# Mutating a minibinder against a Massilia DUF600 family protein

The target is a DUF600 family protein from Massilia.

Target sequence: MMGIVELQKEIALELAYLMTTAWDRIELLYENSIVDGDRRVVYKAFYFETDAKHQFGLSGECHTLLYELSEGQPDNGVEKWTWLKFMMDAGGTYAFEFKYGTPPLLERELELAKKIPPQRLIECKRSIYPTFHC

Starting binder: QIIYNYYLVVRESSRGFELYAYLRPSRESSSNDDSSDEEEEEELRRFLRNMRKFAERMYRRLREREEQ

Here is the predicted structure of the unmutated complex.
């Protein structure tokens, strides 16, 4: 099991690896919290080139690393972060800012869903027995 | 350019898990950017591929915990 610092470094490396063009900075807003009995993840990721902003999607590996970062928080009565901001410059200097309370992207998504439900694109149900349903 | 909100719901138990993935497009203001249908379809395919890979990795982790 990777320690928290090593996990953060692996996330930064994976994000840089996803870039196929020059970039000045990467920004990620990642939310992972339990709301109404379900774990809910919302994110937005951007890279910047000469102040031009471009969105990109996370790889499956990056999702796995971020999910592990969130799941690995100790369950010992200390408040868990529910969302984070990540920033990295082209020199490879990065920082994570961990935040608490109601995640803002999730809050907006839940409000919008009351009026306009989002489109469901994938449903995967996995059993620990040999049958796959995806 | 269309900006997407990527939204996932994960239910995990000792017997398995469920992943629900949702995409909500959000229009970024541009009066002349309507030539991106191919980019949207490619982004959707990439999103689905990455979510399937994430689901597979989560399934492997659940199995490893049960096998000890």
């Amino acid at each position: 099991m990777m320690g928290i610092v090593e996990l953060q470094k692996e996330i930064a490396l994976e994000l840089a690896y996803l870039m196929t063009t020059a970039w000045d900075r990467i920004e990620l807003l990642y939310e992972n919290s339990i709301v109404d009995g379900d774990r809910r993840v919302v994110y937005k990721a951007f890279y910047f080139e000469t102040d031009a902003k471009h969105q990109f999607g996370l790889s499956g590996e990056c999702h796995t690393l971020l999910y592990e970062l969130s799941e690995g928080q100790p369950d010992n009565g200390v408040e868990k972060w529910t969302w984070l901001k990540f920033m990295m410059d082209a020199g490879g200097t990065y920082a994570f800012e961990f935040k608490y309370g109601t995640p803002p992207l999730l809050e907006r998504e839940l409000e919008l869903a009351k009026k306009i439900p989002p489109q469901r694109l994938i449903e995967c149900k996995r059993s620990i027995y040999p049958t796959f349903h995806c | 350019q269309i900006i997407y909100n990527y939204y996932l719901v994960v239910r995990e138990s000792s017997r398995g898990f469920e992943l629900y993935a949702y995409l909500r497009p959000s229009r970024e203001s541009s009066s002349n950017d309507d030539s991106s249908d191919e980019e949207e379809e490619e982004e959707l395919r990439r999103f689905l591929r990455n979510m399937r890979k994430f689901a597979e990795r989560m399934y492997r982790r659940l199995r490893e915990r049960e096998e000890q």

All structures and binding effects here are computational predictions, with no experimental measurements behind them.

## Y20V

Q: What does Y20V do in the binder's second strand?

A: Computed binding is essentially unchanged, and the parent sequence stays. Valine packs against the target's Arg120 and Glu123 as tyrosine does, suggesting that the ring is dispensable.

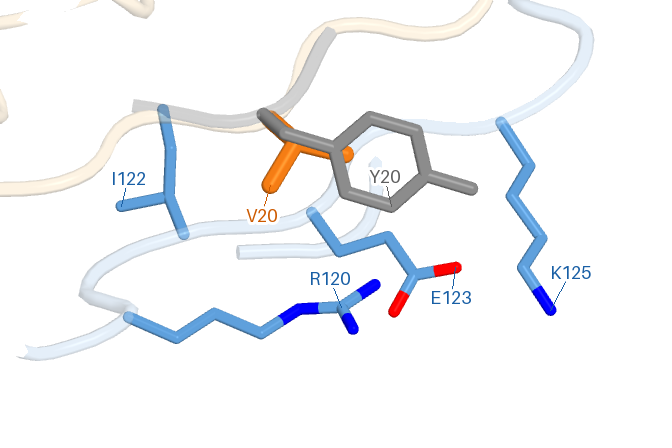
Y20V beside target Arg120 and Glu123, with the old side chain gray, the new one orange and target residues blue. The close-ups each come from a single predicted structure, whose polar contacts are dashed; some don't hold up in repeat predictions, and the text doesn't count them.

## R11N, K53R, F54H, E66Y

Q: How do R11N, K53R, F54H and E66Y fare together?

A: Computed binding goes down sharply, so they are dropped. Binder Asn11 loses arginine's salt bridge to target Asp38. In the helix, His54 hydrogen-bonds to target Thr64 where phenylalanine packed against it. Either change could contribute, but neither is isolated.

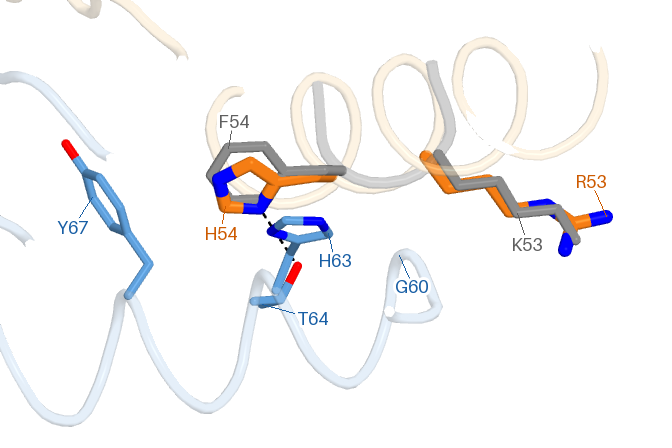
F54H and K53R with target Gly60, His63, Thr64 and Tyr67.

## Y22L, L44W, R52I, F54H

Q: What follows from Y22L, L44W, R52I and F54H?

A: A large predicted loss, and the parent sequence stands. No reliable pose emerges to explain it. In the parent, binder Tyr22 hydrogen-bonds to target Arg120, Leu44 touches target Leu121, and Phe54 lies against a target helix.

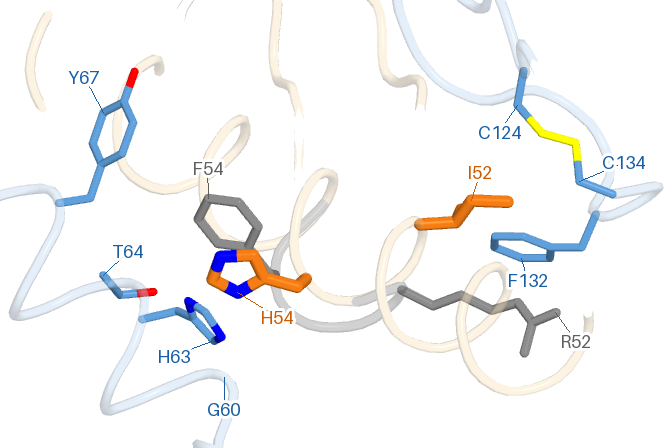
F54H and R52I with target His63, Thr64, Tyr67 and Cys124.

## Y20F

Q: What happens when Y20F removes the strand tyrosine's hydroxyl?

A: Predicted affinity holds level, and the mutation is not kept. Phenylalanine also rests on target Arg120 and Glu123, so the hydroxyl appears unnecessary.

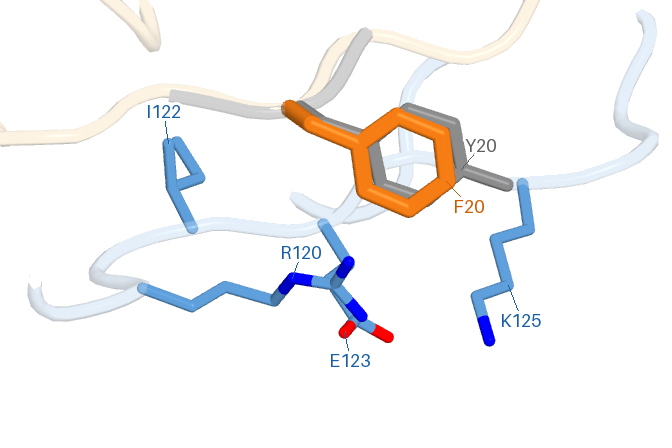
Y20F beside target Arg120 and Glu123.

## Y59F

Q: How does Y59F affect the binder's helix?

A: The design scores level with the parent sequence, which stays. Phenylalanine keeps tyrosine's contact with target Arg126 and adds Ser127 and Ile128, without a predicted benefit.

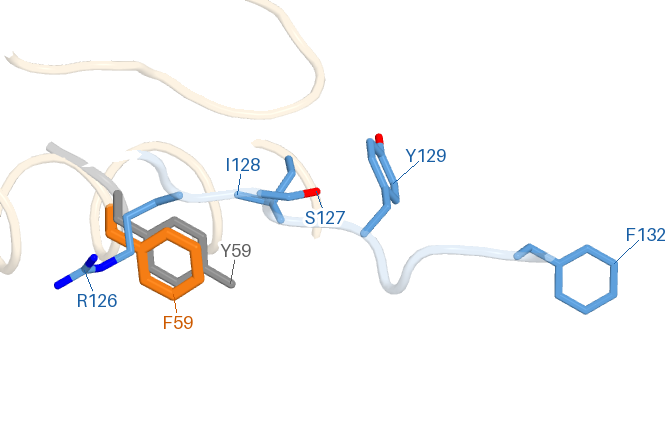
Y59F near target Arg126, Ser127 and Ile128.

## Y4L, G16D, N50H, R61A

Q: What comes of Y4L, G16D, N50H and R61A?

A: Predicted affinity is far lower, and the set is discarded. Alanine cannot reproduce binder Arg61's salt bridge to target Glu68, and histidine may disturb binder Asn50's hydrogen bond to the target's Leu58 backbone. With the pose uncertain, these remain guesses.

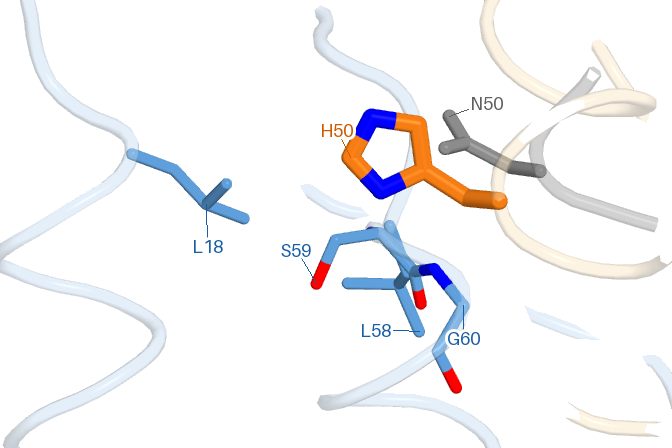
N50H overlaid on the parent's pose, near target Leu58, Ser59 and Gly60.

## Y7Q

Q: What does Y7Q do in the binder's first strand?

A: It is predicted to boost binding, and this design becomes the parent sequence. Glutamine keeps the hydrogen bond to target Arg40 and the contact with Val42, while shedding tyrosine's packing on Arg40, Leu106 and Glu109. Binder Ile2 now meets target Gln55 and Phe56, as Ile3 and Tyr4 lose contacts. A slimmer side chain may let the strand settle more comfortably.

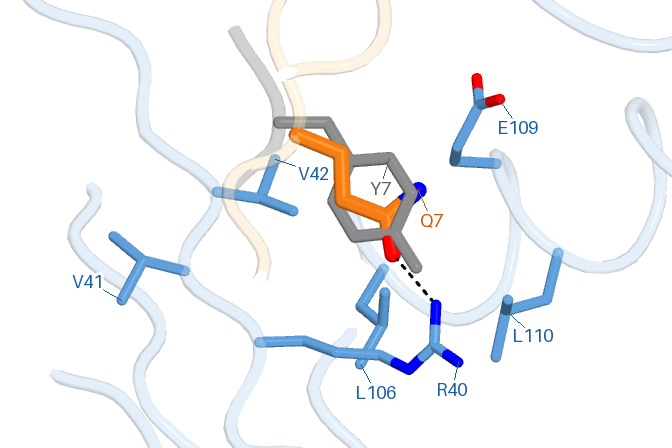
Y7Q among target Arg40, Val42, Leu106 and Glu109.

## L8I, G16S, N50S, R57N

Q: How does the binder respond to L8I, G16S, N50S and R57N?

A: Computed binding goes up, and all four join the parent sequence. Binder Asn57 trades arginine's salt bridge with target Glu61 for hydrogen bonds to Glu61 and Thr64. Ser16 settles against target Ser127, which glycine only grazed. Ile8 retains backbone pairing with target Val41, while Ser50 gives up hydrogen bonds to the target's backbone. No single mutation can take the credit.

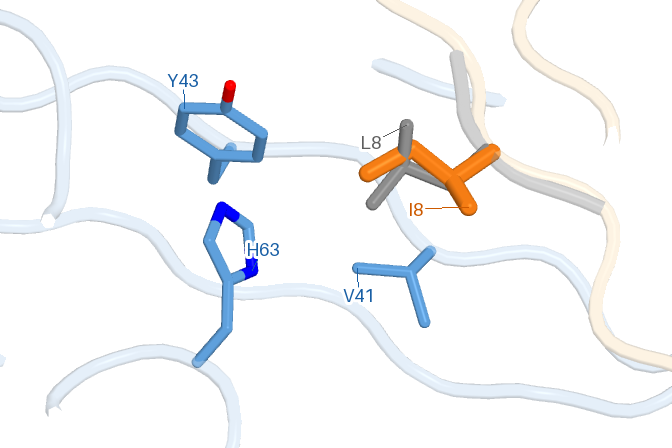
L8I near target Val41, Tyr43 and His63.

## I2H, L19V, R24L, F47Y

Q: Where do I2H, L19V, R24L and F47Y take the design?

A: It scores far below the parent sequence and is set aside. Binder Leu24 lacks arginine's salt bridge to target Glu109 and its hydrogen bond to the Ile116 backbone. Binder residues 19 and 23 also lose backbone pairing with target Cys124 and Gln119, suggesting that the second strand loosens.

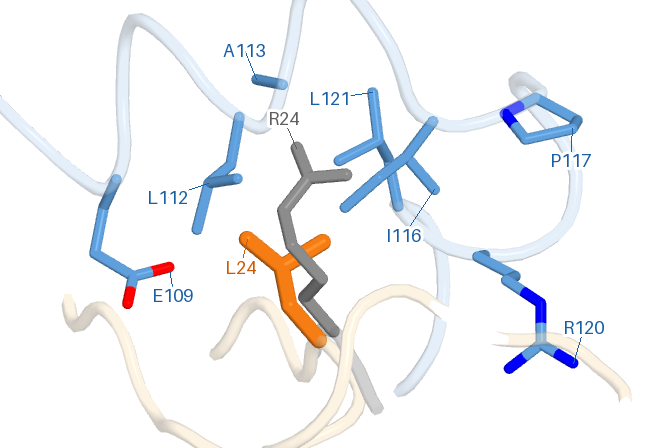
R24L near target Glu109, Leu112, Ile116 and Leu121.

## D37E

Q: What is the effect of D37E in the binder's helix?

A: Computed binding hardly moves, leaving the parent sequence in place. Neither acidic side chain makes lasting contact with the target.

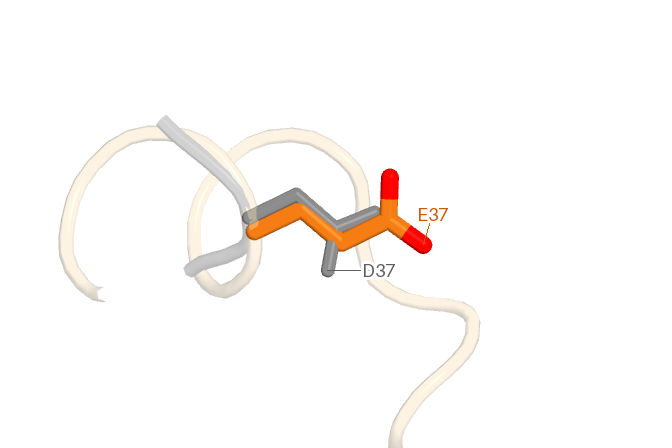
D37E, with no target residue close enough to draw.

## Q7L, V10I, Y20V, R52E

Q: What do Q7L, V10I, Y20V and R52E do together?

A: Predicted affinity is about the same, and none is retained. Binder Leu7 loses the hydrogen bond to target Arg40, and Glu52 loses the one to the Cys134 backbone. Those bonds may matter little, or new packing elsewhere, such as binder Ile8 on target Val41, may compensate.

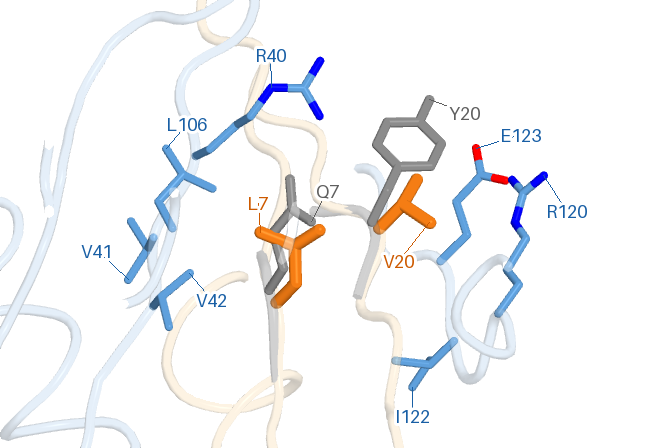
Q7L and Y20V with target Arg40, Val42, Arg120 and Glu123.

## Y4R, F17L, Y22H, R52K

Q: How do Y4R, F17L, Y22H and R52K perform?

A: They are predicted to diminish binding and are dropped. Binder Arg4 brings a positive charge near target Arg120, Leu17 loses phenylalanine's contact with target Tyr67, and Lys52 only brushes target Cys134. Repulsion and lost packing are both plausible causes.

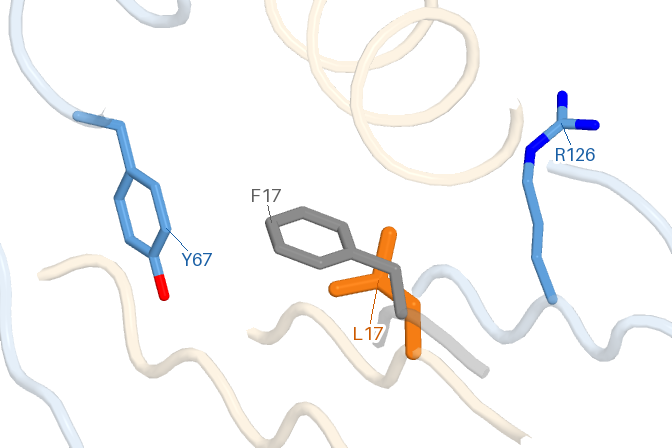
F17L with target Tyr67 and Arg126.

## R15T

Q: What does R15T do in the loop between the binder's strands?

A: There is no clear predicted change, so Arg15 stays. Threonine loses packing on target Ile128 but keeps the backbone hydrogen bond to it, which may be the more important contact.

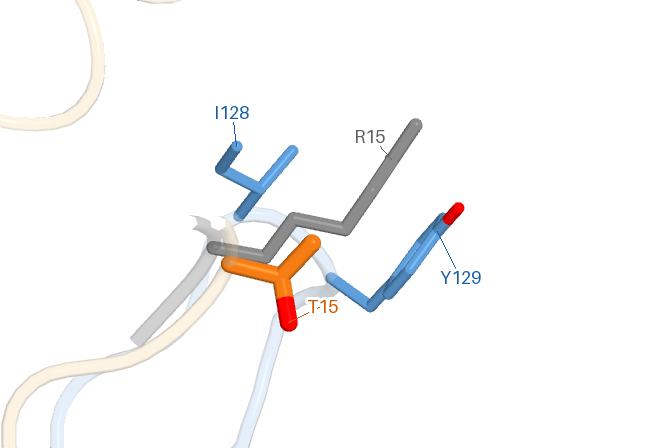
R15T beside target Ile128 and Tyr129.

## N57I

Q: How does the binder's helix respond to N57I?

A: The result is a predicted loss, and Asn57 is retained. Isoleucine touches target Glu61 and Thr64, but its hydrocarbon side chain cannot hydrogen-bond to them as asparagine does. This patch seems to prefer a polar partner.

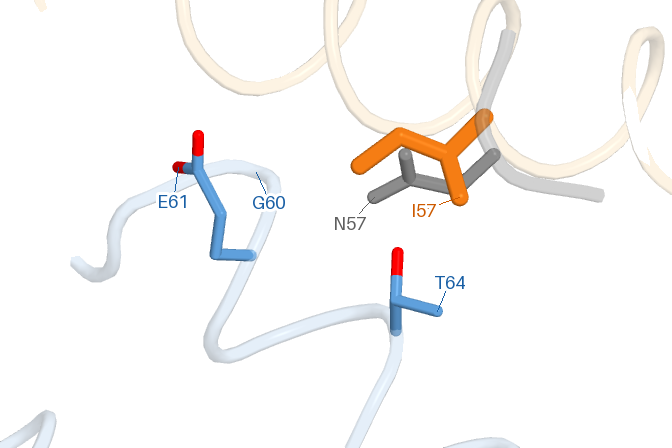
N57I facing target Gly60, Glu61 and Thr64.

## E12R, L19F, M51K, F54Y

Q: What results from E12R, L19F, M51K and F54Y?

A: Computed binding goes down steeply, and the parent sequence stands. Binder Arg12 removes a negative charge near target Glu71 but loses the hydrogen bond to Tyr67. Tyr54 keeps target His63 while losing Thr64 and Tyr67. Lys51 gains hydrogen bonds to target Tyr43 and His63, though tucking a charge into the interface may be costly.

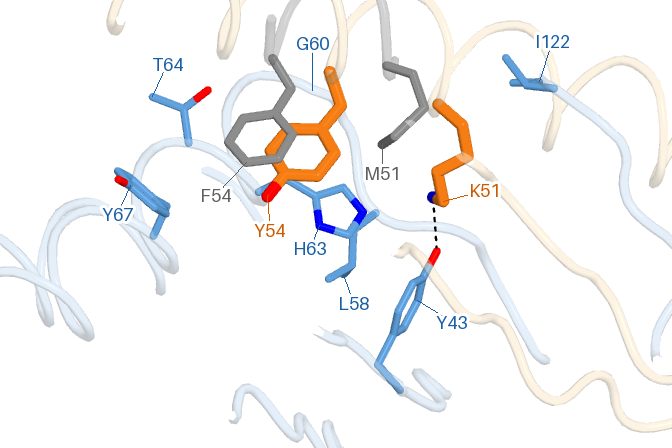
F54Y and M51K with target Tyr43, His63, Thr64 and Tyr67.

## V10I

Q: What does V10I do in the binder's first strand?

A: The design scores on a par with the parent sequence and is not adopted. Isoleucine loses valine's packing on target Arg39 but preserves backbone pairing with it and contact with Tyr67, so either branched side chain seems acceptable.

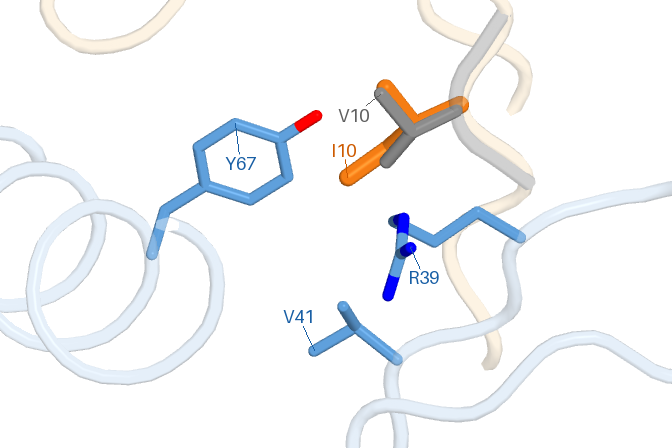
V10I near target Arg39, Val41 and Tyr67.

## The final design

The best design carries Y7Q, L8I, G16S, N50S and R57N. Its predicted binding is far above that of the start, and its interface is modelled with confidence.

Final binder: QIIYNYQIVVRESSRSFELYAYLRPSRESSSNDDSSDEEEEEELRRFLRSMRKFAENMYRRLREREEQ

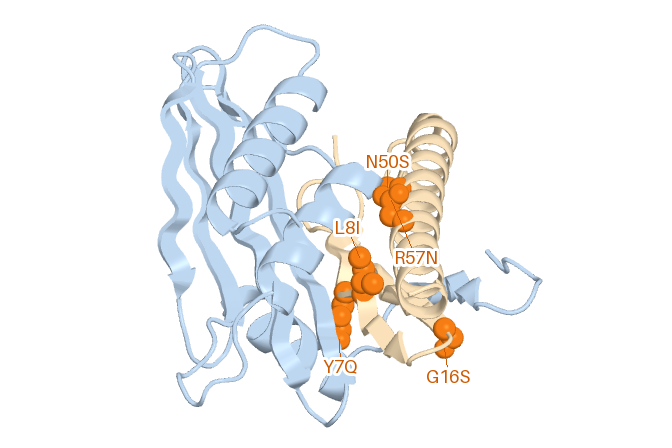
The final complex, with the target pale blue, the binder pale orange and mutated side chains as orange spheres.

## What this target wants

The predictions favor a binder that pairs its backbone with two target strands. Binder residues 8 and 10 meet target Val41 and Arg39, while residues 15 to 23 run along the target from Ile128 back to Gln119.

Among binder side chains, they favor something slimmer than tyrosine at position 7, such as glutamine, and a hydrogen-bonding residue at 57, facing target Glu61 and Thr64. Binder Phe17, Phe54 and Met58 supply hydrophobic packing on target Tyr67. Binder Arg11, Arg24 and Arg61 complement target Asp38, Glu109 and Glu68. Binder positions 10, 15, 20, 37 and 59 tolerate the substitutions tried.

The predictions argue against isoleucine at 57. Replacing Phe54, removing those salt bridges or placing a positive charge at binder position 4 also accompanies predicted losses, though only in combined mutations, where the individual cause remains uncertain.